Mutating a nanobody against a DUF4258 domain-containing protein

Target sequence, from a DUF4258 domain-containing protein of the Halomonadaceae: MKRTAFCDRFQRPVQVTRHAAERMALRRISQEQLETLLEHGSIRHKDDVRLWIAMALAERQDNLVCAAVVLEDRLIVKTVMHHFPWEN

Starting nanobody (VHH) sequence: QVQLVESGGGLVQPGGSLRLSCAASGFTFRPIVMGWYRQAPGKQRELVARFFVGGLTDYADSVKGRFTISGDNAKNTVYLQMNSLKPEDTAVYYCNAKSPRRGGGGGTEEYWGQGTQVTVSS

Predicted structure:
């Protein structure tokens, strides 16, 4: 029984949707890599609540890795992407 | 009830400094962004600076390099350090905060403080 991960950067527990979890498995993104991404990735706001958080993660050939997240009472990870470019 | 309490305004000579504080309380959900807007007589309220949870900041061009916003996410408090003040900075400064709307859906609720007067004059 693991507790929900907590992101210090956003002072919020992390919730990974079923869709995002499936994408993490497909792209071989570990929970630890996700946590690193959320704490340290570069942020771009789409609006007040929707963010993209991206960084290069060590020893991957498919960078950047990006999470699309929503800020609510928790940090909701809606999906993850790889080969992510910082464009529009 | 949600409250935003500003402090730190006052009268200062050109070139002087002031530090504004805004303490937020009573939120069901913690704010995702807090910031400062200002309104001079006869002018529209304008953004001065914003502090997002996660550490990003946003400034009006007219204050970049002179004003610094900072925050304590754990205490829902934001500060505005105002240096090199000019007469055109004279305005009422309002604290603003947005929090997530209940039930999700991506919307926010917006709240305003009562304002604190900053006057820059010889």
């Amino acid at each position: 029984m693991k507790r929900t991960a907590f992101c210090d950067r956003f002072q919020r527990p992390v919730q990974v949707t079923r869709h995002a979890a499936e994408r993490m498995a497909l792209r071989r993104i570990s929970q630890e890599q996700l946590e690193t991404l959320l704490e340290h990735g570069s942020i771009r706001h789409k609006d007040d609540v929707r963010l993209w958080i991206a960084m290069a993660l060590a020893e991957r050939q498919d960078n950047l890795v990006c999470a699309a997240v929503v800020l609510e009472d928790r940090l909701i990870v809606k999906t993850v992407m790889h080969h992510f470019p910082w464009e529009n | 009830q949600v409250q935003l309490v500003e402090s730190g305004g006052g009268l200062v000579q050109p070139g002087g400094s002031l530090r504004l504080s805004c303490a937020a309380s009573g939120f069901t959900f913690r704010p995702i962004v807090m910031g400062w807007y200002r309104q001079a007589p006869g002018k529209q309220r304008e953004l001065v600076a914003r502090f997002f949870v996660g550490g990003l900041t946003d400034y009006a061009d007219s204050v970049k390099g002179r004003f610094t916003i900072s925050g304590d996410n754990a205490k829902n408090t934001v500060y505005l350090q105002m240096n090199s003040l000019k007469p055109e900075d004279t305005a009422v400064y309002y604290c603003n905060a947005k929090s997530p709307r209940r039930g999700g859906g991506g919307g926010t609720e917006e709240y305003w403080g009562q304002g604190t007067q900053v006057t820059v004059s010889s």

The site on the target comprised Arg9 and Phe10 in a helix, Ile43, His45 and Leu71 in strands, and Gln11, Arg12, Asp48, Val49, Glu72 and Asp73 in loops. The nanobody initially met it with Phe29, Arg30 and Ile32 of CDR1, Phe52, Val53 and Leu56 of CDR2, and Lys98 and Pro100 of CDR3. Numbering ran sequentially along each chain and followed no antibody scheme.

All structures were computed, and every effect came from comparing modelled interfaces rather than from measurement. Each variant was made from the best nanobody so far, called the parent sequence, which was replaced only when predicted binding improved.

Binding was assessed for the Arg30 to Asn variant, which was predicted to bind about as strongly as the parent sequence. In CDR1, arginine had formed a hydrogen bond to the backbone of target Gln11, while its own backbone bonded to target Arg12. Asparagine kept only the latter bond, suggesting that the former contributed little.

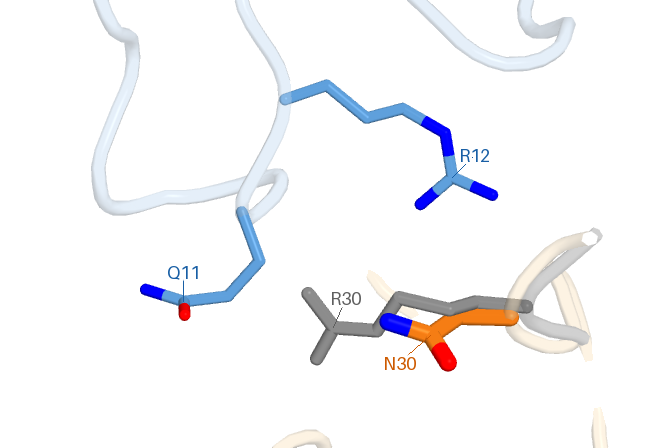
Arg30 to Asn is shown near target Gln11 and Arg12, with the old side chain gray, the new one orange and the target residues blue. Throughout, dashed lines are the polar contacts of just the one model drawn; the text counts only contacts that most of the models share.

According to the model, Pro100 to Leu likely diminished binding. This CDR3 proline had rested against target Glu72, but the leucine variant could not be placed reliably. Proline restricts the backbone, so its ring may have held the loop in a useful shape.

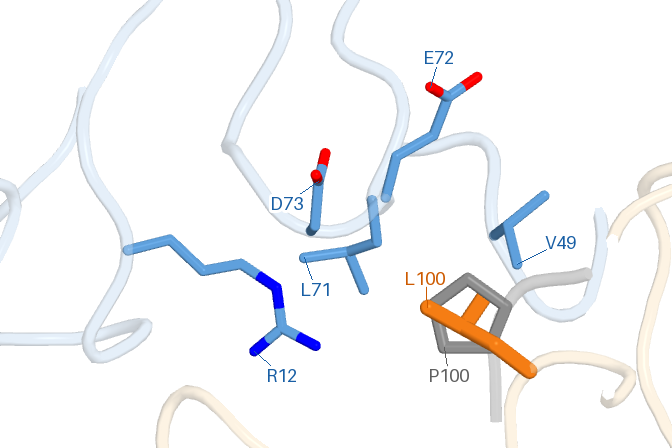
Pro100 to Leu is shown with target Arg12, Val49, Leu71, Glu72 and Asp73.

For the Gly107 to Met variant, predicted affinity held steady. The CDR3 glycine had only grazed target Val49, and methionine found no lasting contact, so its hydrophobic side chain apparently had nothing to bury itself against.

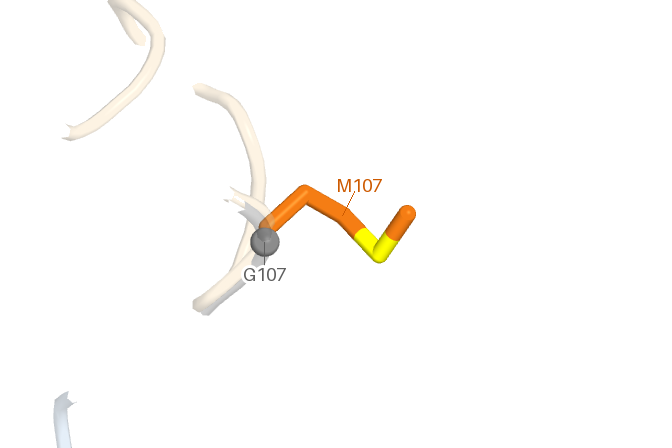
Gly107 to Met is shown, with no target residue close enough to draw.

The Pro100 to Lys variant was predicted to bind far less strongly than the parent sequence. A positive charge might have seemed a good partner for target Glu72, which proline had touched, but no dependable binding arrangement emerged. As with leucine, loss of the ring was a plausible cause.

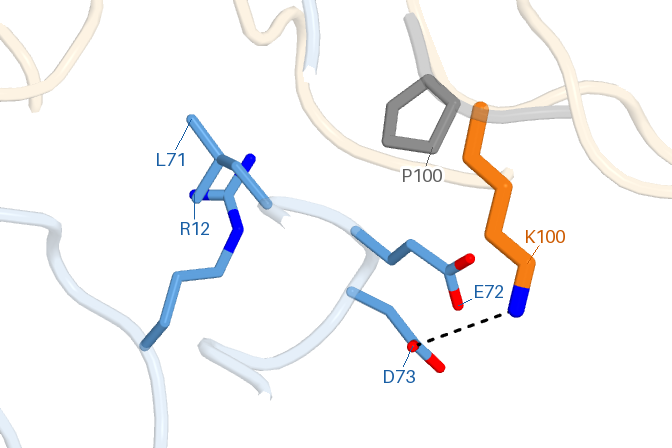
Pro100 to Lys is shown with target Arg12, Leu71, Glu72 and Asp73.

The model indicated that Leu56 to Glu likely enhanced binding. In CDR2, glutamate preserved leucine's contact with target Ile43. The backbone of binder Gly54 gained a hydrogen bond to target Arg9, although binder Lys98 stopped packing against target Asp48. Glutamate can pack through its methylene groups while presenting a charged tip, which may have suited a patch that also held the polar target His45. This variant became the parent sequence.

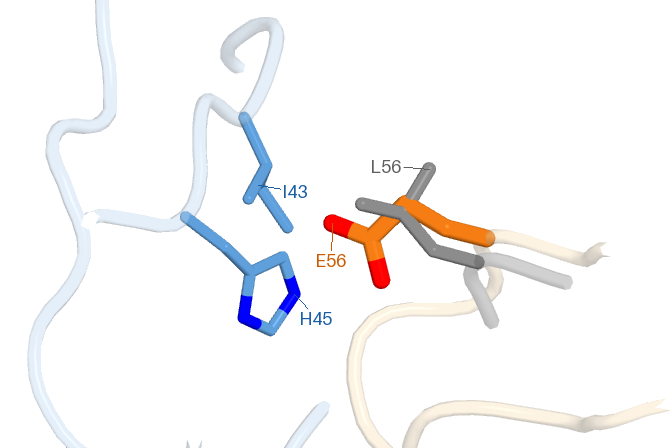
Leu56 to Glu is shown with target Ile43 and His45.

For the Val53 to Ile variant, computed affinity declined. The CDR2 valine had touched both Phe10 and Leu71 of the target, whereas isoleucine touched only Phe10. A backbone hydrogen bond from binder Gly104 to target Glu72 also disappeared. The hydrophobic patch seemed to fit valine too closely to welcome an extra carbon.

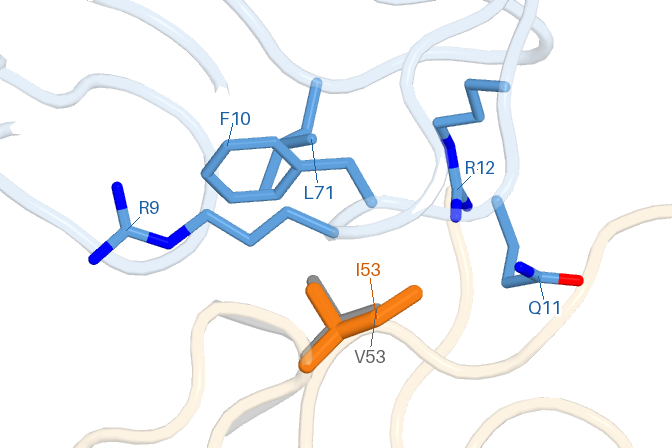
Val53 to Ile is shown with target Arg9, Phe10, Gln11, Arg12 and Leu71.

The variant combining Gly54 to Tyr and Glu56 to Trp was predicted to bind far less strongly than the parent sequence. Glycine had bonded to target Arg9 and glutamate had lain against target Ile43, but the new complex was too uncertain to interpret. Two aromatic side chains may have crowded CDR2, though their effects could not be separated.

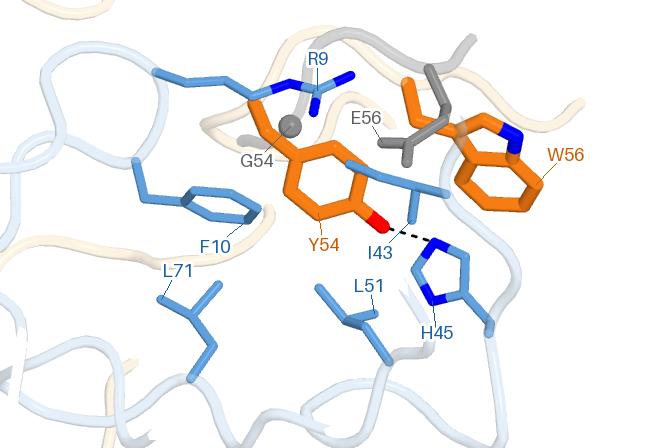
Gly54 to Tyr and Glu56 to Trp are shown with target Arg9, Phe10, Ile43 and His45, among others.

Judging by the model, Ile32 to Val likely enhanced binding. The CDR1 isoleucine had contacted target Asp48, Val49 and Leu71, while valine retained only Leu71, and binder Gly104 lost its backbone bond to target Glu72. The contacts therefore did not explain the gain, although a smaller side chain may have sat more comfortably here. Val32 joined Glu56 in the parent sequence.

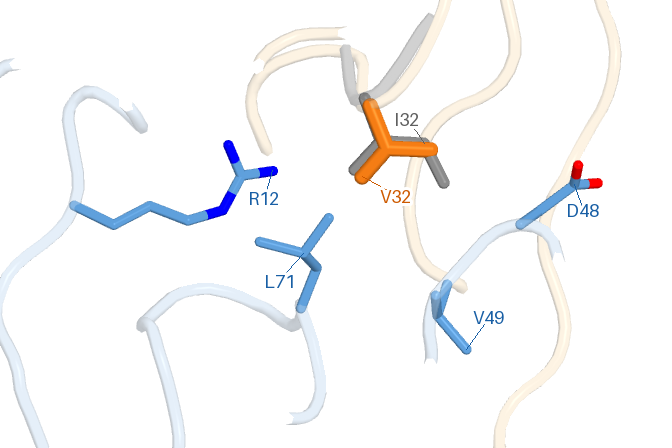
Ile32 to Val is shown with target Arg12, Asp48, Val49 and Leu71.

For the Pro100 to Gly variant, predicted affinity fell. Packing against target Glu72 gave way to faint contact with target Val49 and Leu71. Binder Gly103 gained a backbone hydrogen bond to Glu72, but binder Arg102 came near the similarly charged target Arg74. This rearrangement fitted the idea that proline had organized the glycine-rich CDR3.

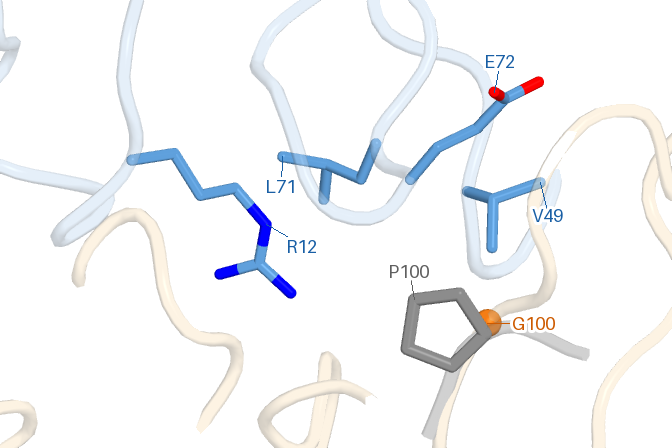
Pro100 to Gly is shown with target Arg12, Val49, Leu71 and Glu72.

Binding was assessed for Phe52 to Gly together with Val53 to Leu; the variant was expected to bind far less strongly than the parent sequence. Phenylalanine had lain against target His45, and valine against target Phe10 and Leu71. Removing the ring while enlarging its neighbor left no trustworthy placement, and neither mutation could be blamed alone.

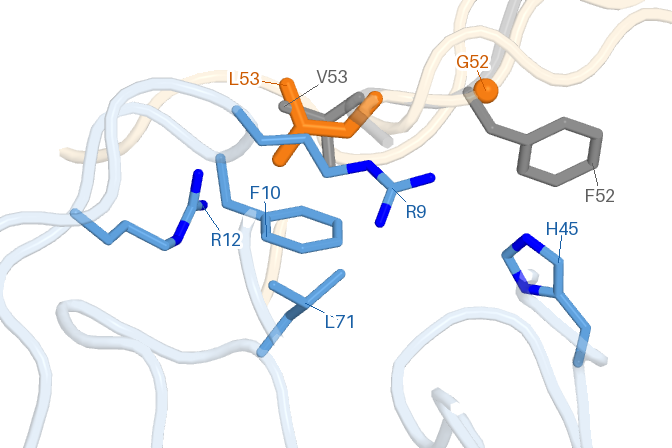
Phe52 to Gly and Val53 to Leu are shown with target Arg9, Phe10, Arg12, His45 and Leu71.

In the model, Glu56 to Ala with Pro100 to Val likely diminished binding greatly. In this parent sequence, glutamate had packed against target Ile43 and hydrogen-bonded to target His45, whereas alanine merely brushed His45. Valine maintained contact with target Glu72, and binder Arg50 gained a salt bridge to target Asp48. These apparently could not offset the loss of the glutamate contacts, the proline ring, or both.

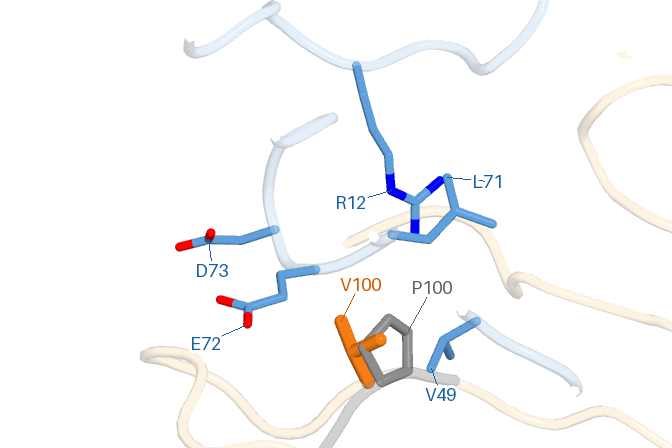
Pro100 to Val is shown with target Arg12, Val49, Leu71, Glu72 and Asp73.

For the variant carrying Phe29 to Val and Arg30 to Pro, predicted affinity improved. Valine kept phenylalanine's contact with target Asp73 and also reached target Arg12. Proline, like arginine in this parent sequence, lay against target Gln11 and bonded through its backbone to Arg12. In CDR3, Thr108 gained packing and a hydrogen bond with target Asp48. A more compact, stiffer CDR1 may have seated the nanobody better, though neither mutation was tested alone. Both were carried forward.

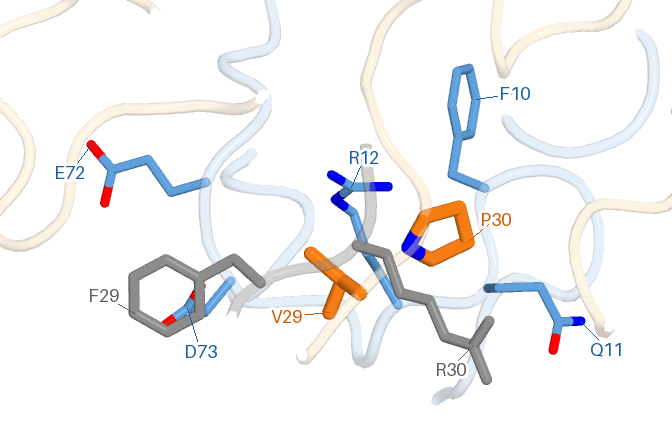
Phe29 to Val and Arg30 to Pro are shown with target Phe10, Gln11, Arg12, Glu72 and Asp73.

The Glu56 to Asp variant was predicted to bind about as strongly as the parent sequence. The shorter acid exchanged packing against target Ile43 for a hydrogen bond to target His45. Either carboxylate thus seemed to suit this position, and glutamate was retained.

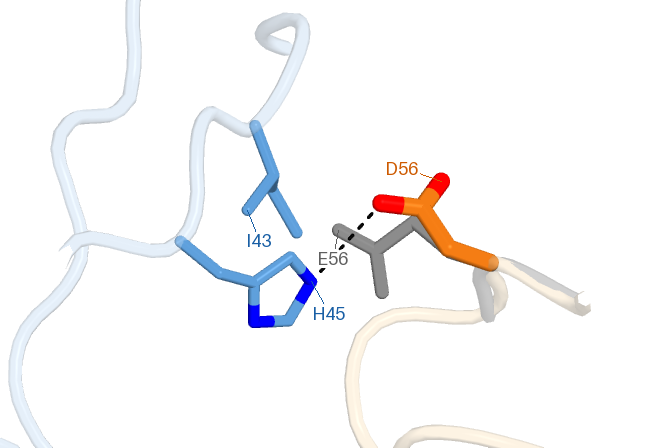
Glu56 to Asp is shown with target Ile43 and His45.

According to the model, Val32 to Tyr with Gly106 to Leu likely weakened binding severely. Tyrosine gave up valine's contact with target Leu71, instead packing against target Asp48 and Val49 and hydrogen-bonding to Asp48. Binder Thr108 lost its own bond to that aspartate. In CDR3, glycine had skimmed Val49, and leucine found no stable partner.

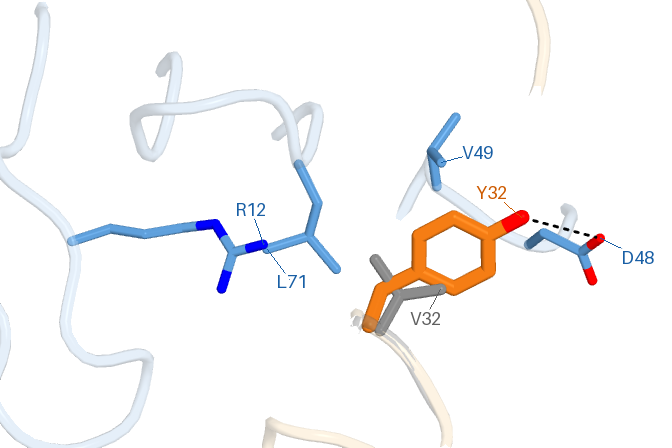
Val32 to Tyr is shown with target Arg12, Asp48, Val49 and Leu71.

For Val32 to Tyr alone, computed affinity declined sharply, so this mutation was sufficient for a large loss. Tyrosine again left target Leu71 for target Asp48 and Val49. It bonded to Asp48, while the salt bridge from binder Lys98 and the hydrogen bond from binder Thr108 to that residue vanished. The bulky ring appeared to gain its contacts by displacing more useful ones.

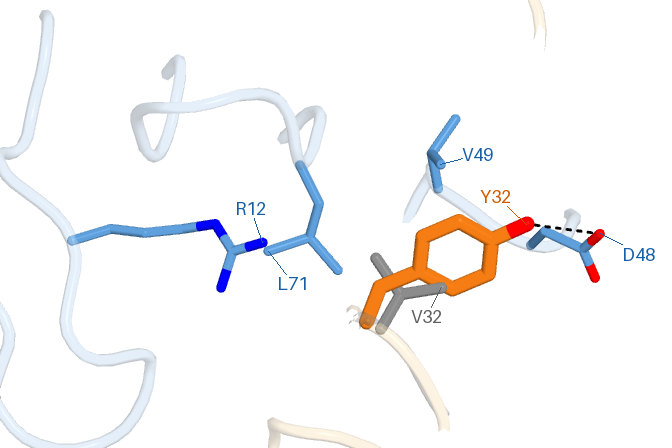
Val32 to Tyr is shown beside target Arg12, Asp48, Val49 and Leu71.

The variant with Val29 to Glu and Gly104 to Tyr was predicted to bind far less strongly than the parent sequence. Glutamate lost valine's contact with target Arg12 and put a negative charge against target Asp73. In CDR3, tyrosine scarcely reached target Glu72, like glycine before it, and Thr108 lost its hold on target Asp48. Charge repulsion was a plausible cause, but a cost from tyrosine could not be excluded.

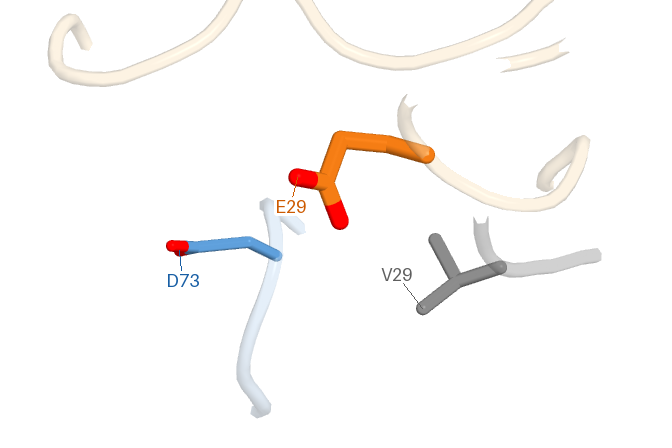
Val29 to Glu is shown near target Asp73, with the old binder laid onto the new pose.

The model indicated that Val53 to Ser with Gly54 to Asn likely diminished binding greatly. Valine had packed against target Phe10 and glycine had bonded to target Arg9, but the variant had no reliable placement. Serine offers little hydrophobic surface, and asparagine adds bulk where there was none, so either could have contributed.

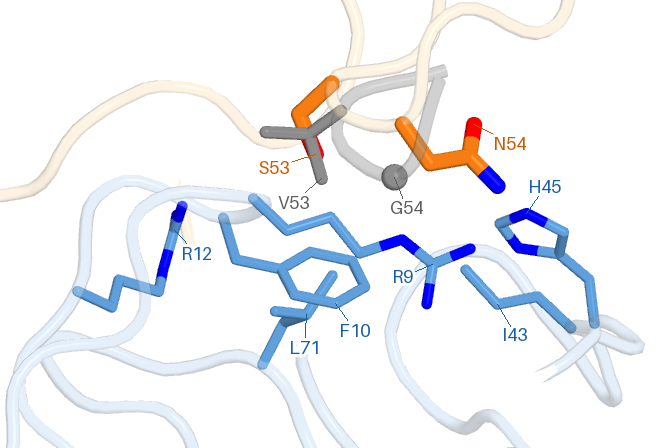
Val53 to Ser and Gly54 to Asn are shown with target Arg9, Phe10, Arg12, Ile43, His45 and Leu71.

For the variant pairing Pro30 to Ala with Phe52 to Arg, predicted affinity declined. Alanine kept the backbone bond to target Arg12 but lost contact with target Gln11. Arginine still lay against target His45 and added a salt bridge to target Asp48, which binder Val33 now touched too. However, binder Val29 parted from Arg12, and binder Gly54 and Thr108 lost their hydrogen bonds to the target. These scattered losses seemed to outweigh the gains, although they could not be traced to one mutation.

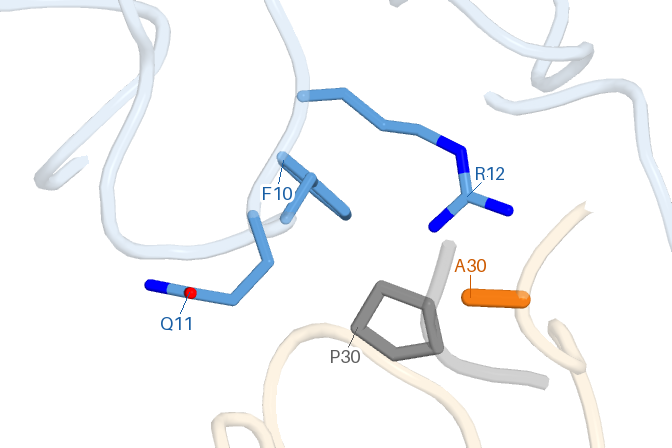
Pro30 to Ala is shown with target Phe10, Gln11 and Arg12.

Binding was assessed for the Gly54 to His variant, which was predicted to bind less strongly than the parent sequence. Histidine packed against target Arg9, Phe10 and Ile43 and hydrogen-bonded to target His45. Yet glycine's backbone bond to Arg9 was gone, binder Glu56 left Ile43, and Asn73 of the nanobody framework lost its bond to the Arg9 backbone. A side chain here probably obstructed the close approach that glycine allowed.

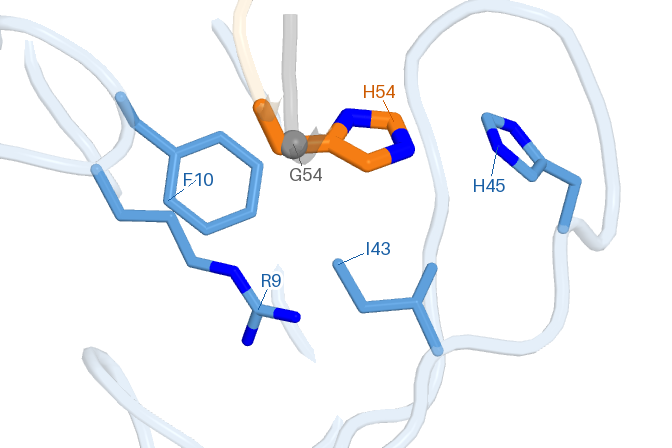
Gly54 to His is shown with target Arg9, Phe10, Ile43 and His45.

The best design carried Phe29 to Val, Arg30 to Pro, Ile32 to Val and Leu56 to Glu. It was predicted to bind far better than the starting nanobody, and its interface was modelled with confidence.

Final sequence: QVQLVESGGGLVQPGGSLRLSCAASGFTVPPVVMGWYRQAPGKQRELVARFFVGGETDYADSVKGRFTISGDNAKNTVYLQMNSLKPEDTAVYYCNAKSPRRGGGGGTEEYWGQGTQVTVSS

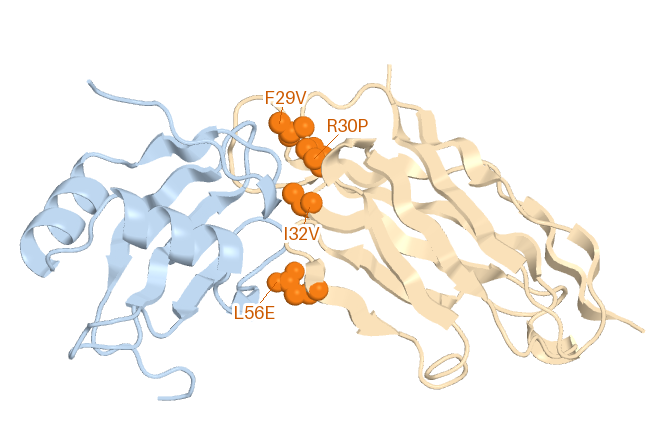
The whole final complex is shown with the target pale blue, the binder pale orange and the mutated side chains as orange spheres.

Overall, the predictions favored a compact CDR1, with Val29 against target Arg12 and Asp73, Pro30 against target Gln11 and bonded through its backbone to Arg12, and Val32 against target Leu71. In CDR2 they favored keeping aromatic Phe52 on target His45, small hydrophobic Val53 on target Phe10, and an acid at position 56 near target Ile43 and His45. Gly54 and framework Asn73 supplied hydrogen bonds to target Arg9. In CDR3, rigid Pro100 met target Glu72, while positive Lys98 and hydroxyl-bearing Thr108 shared target Asp48.

The predictions argued against added bulk at binder positions 32, 53 and 54, against replacing Pro100 and, less certainly, against an acid at position 29. Larger side chains at positions 104, 106 and 107 found no useful partner. Modelled binding to this target appeared to depend more on small side chains that fitted closely than on new contacts that displaced existing ones.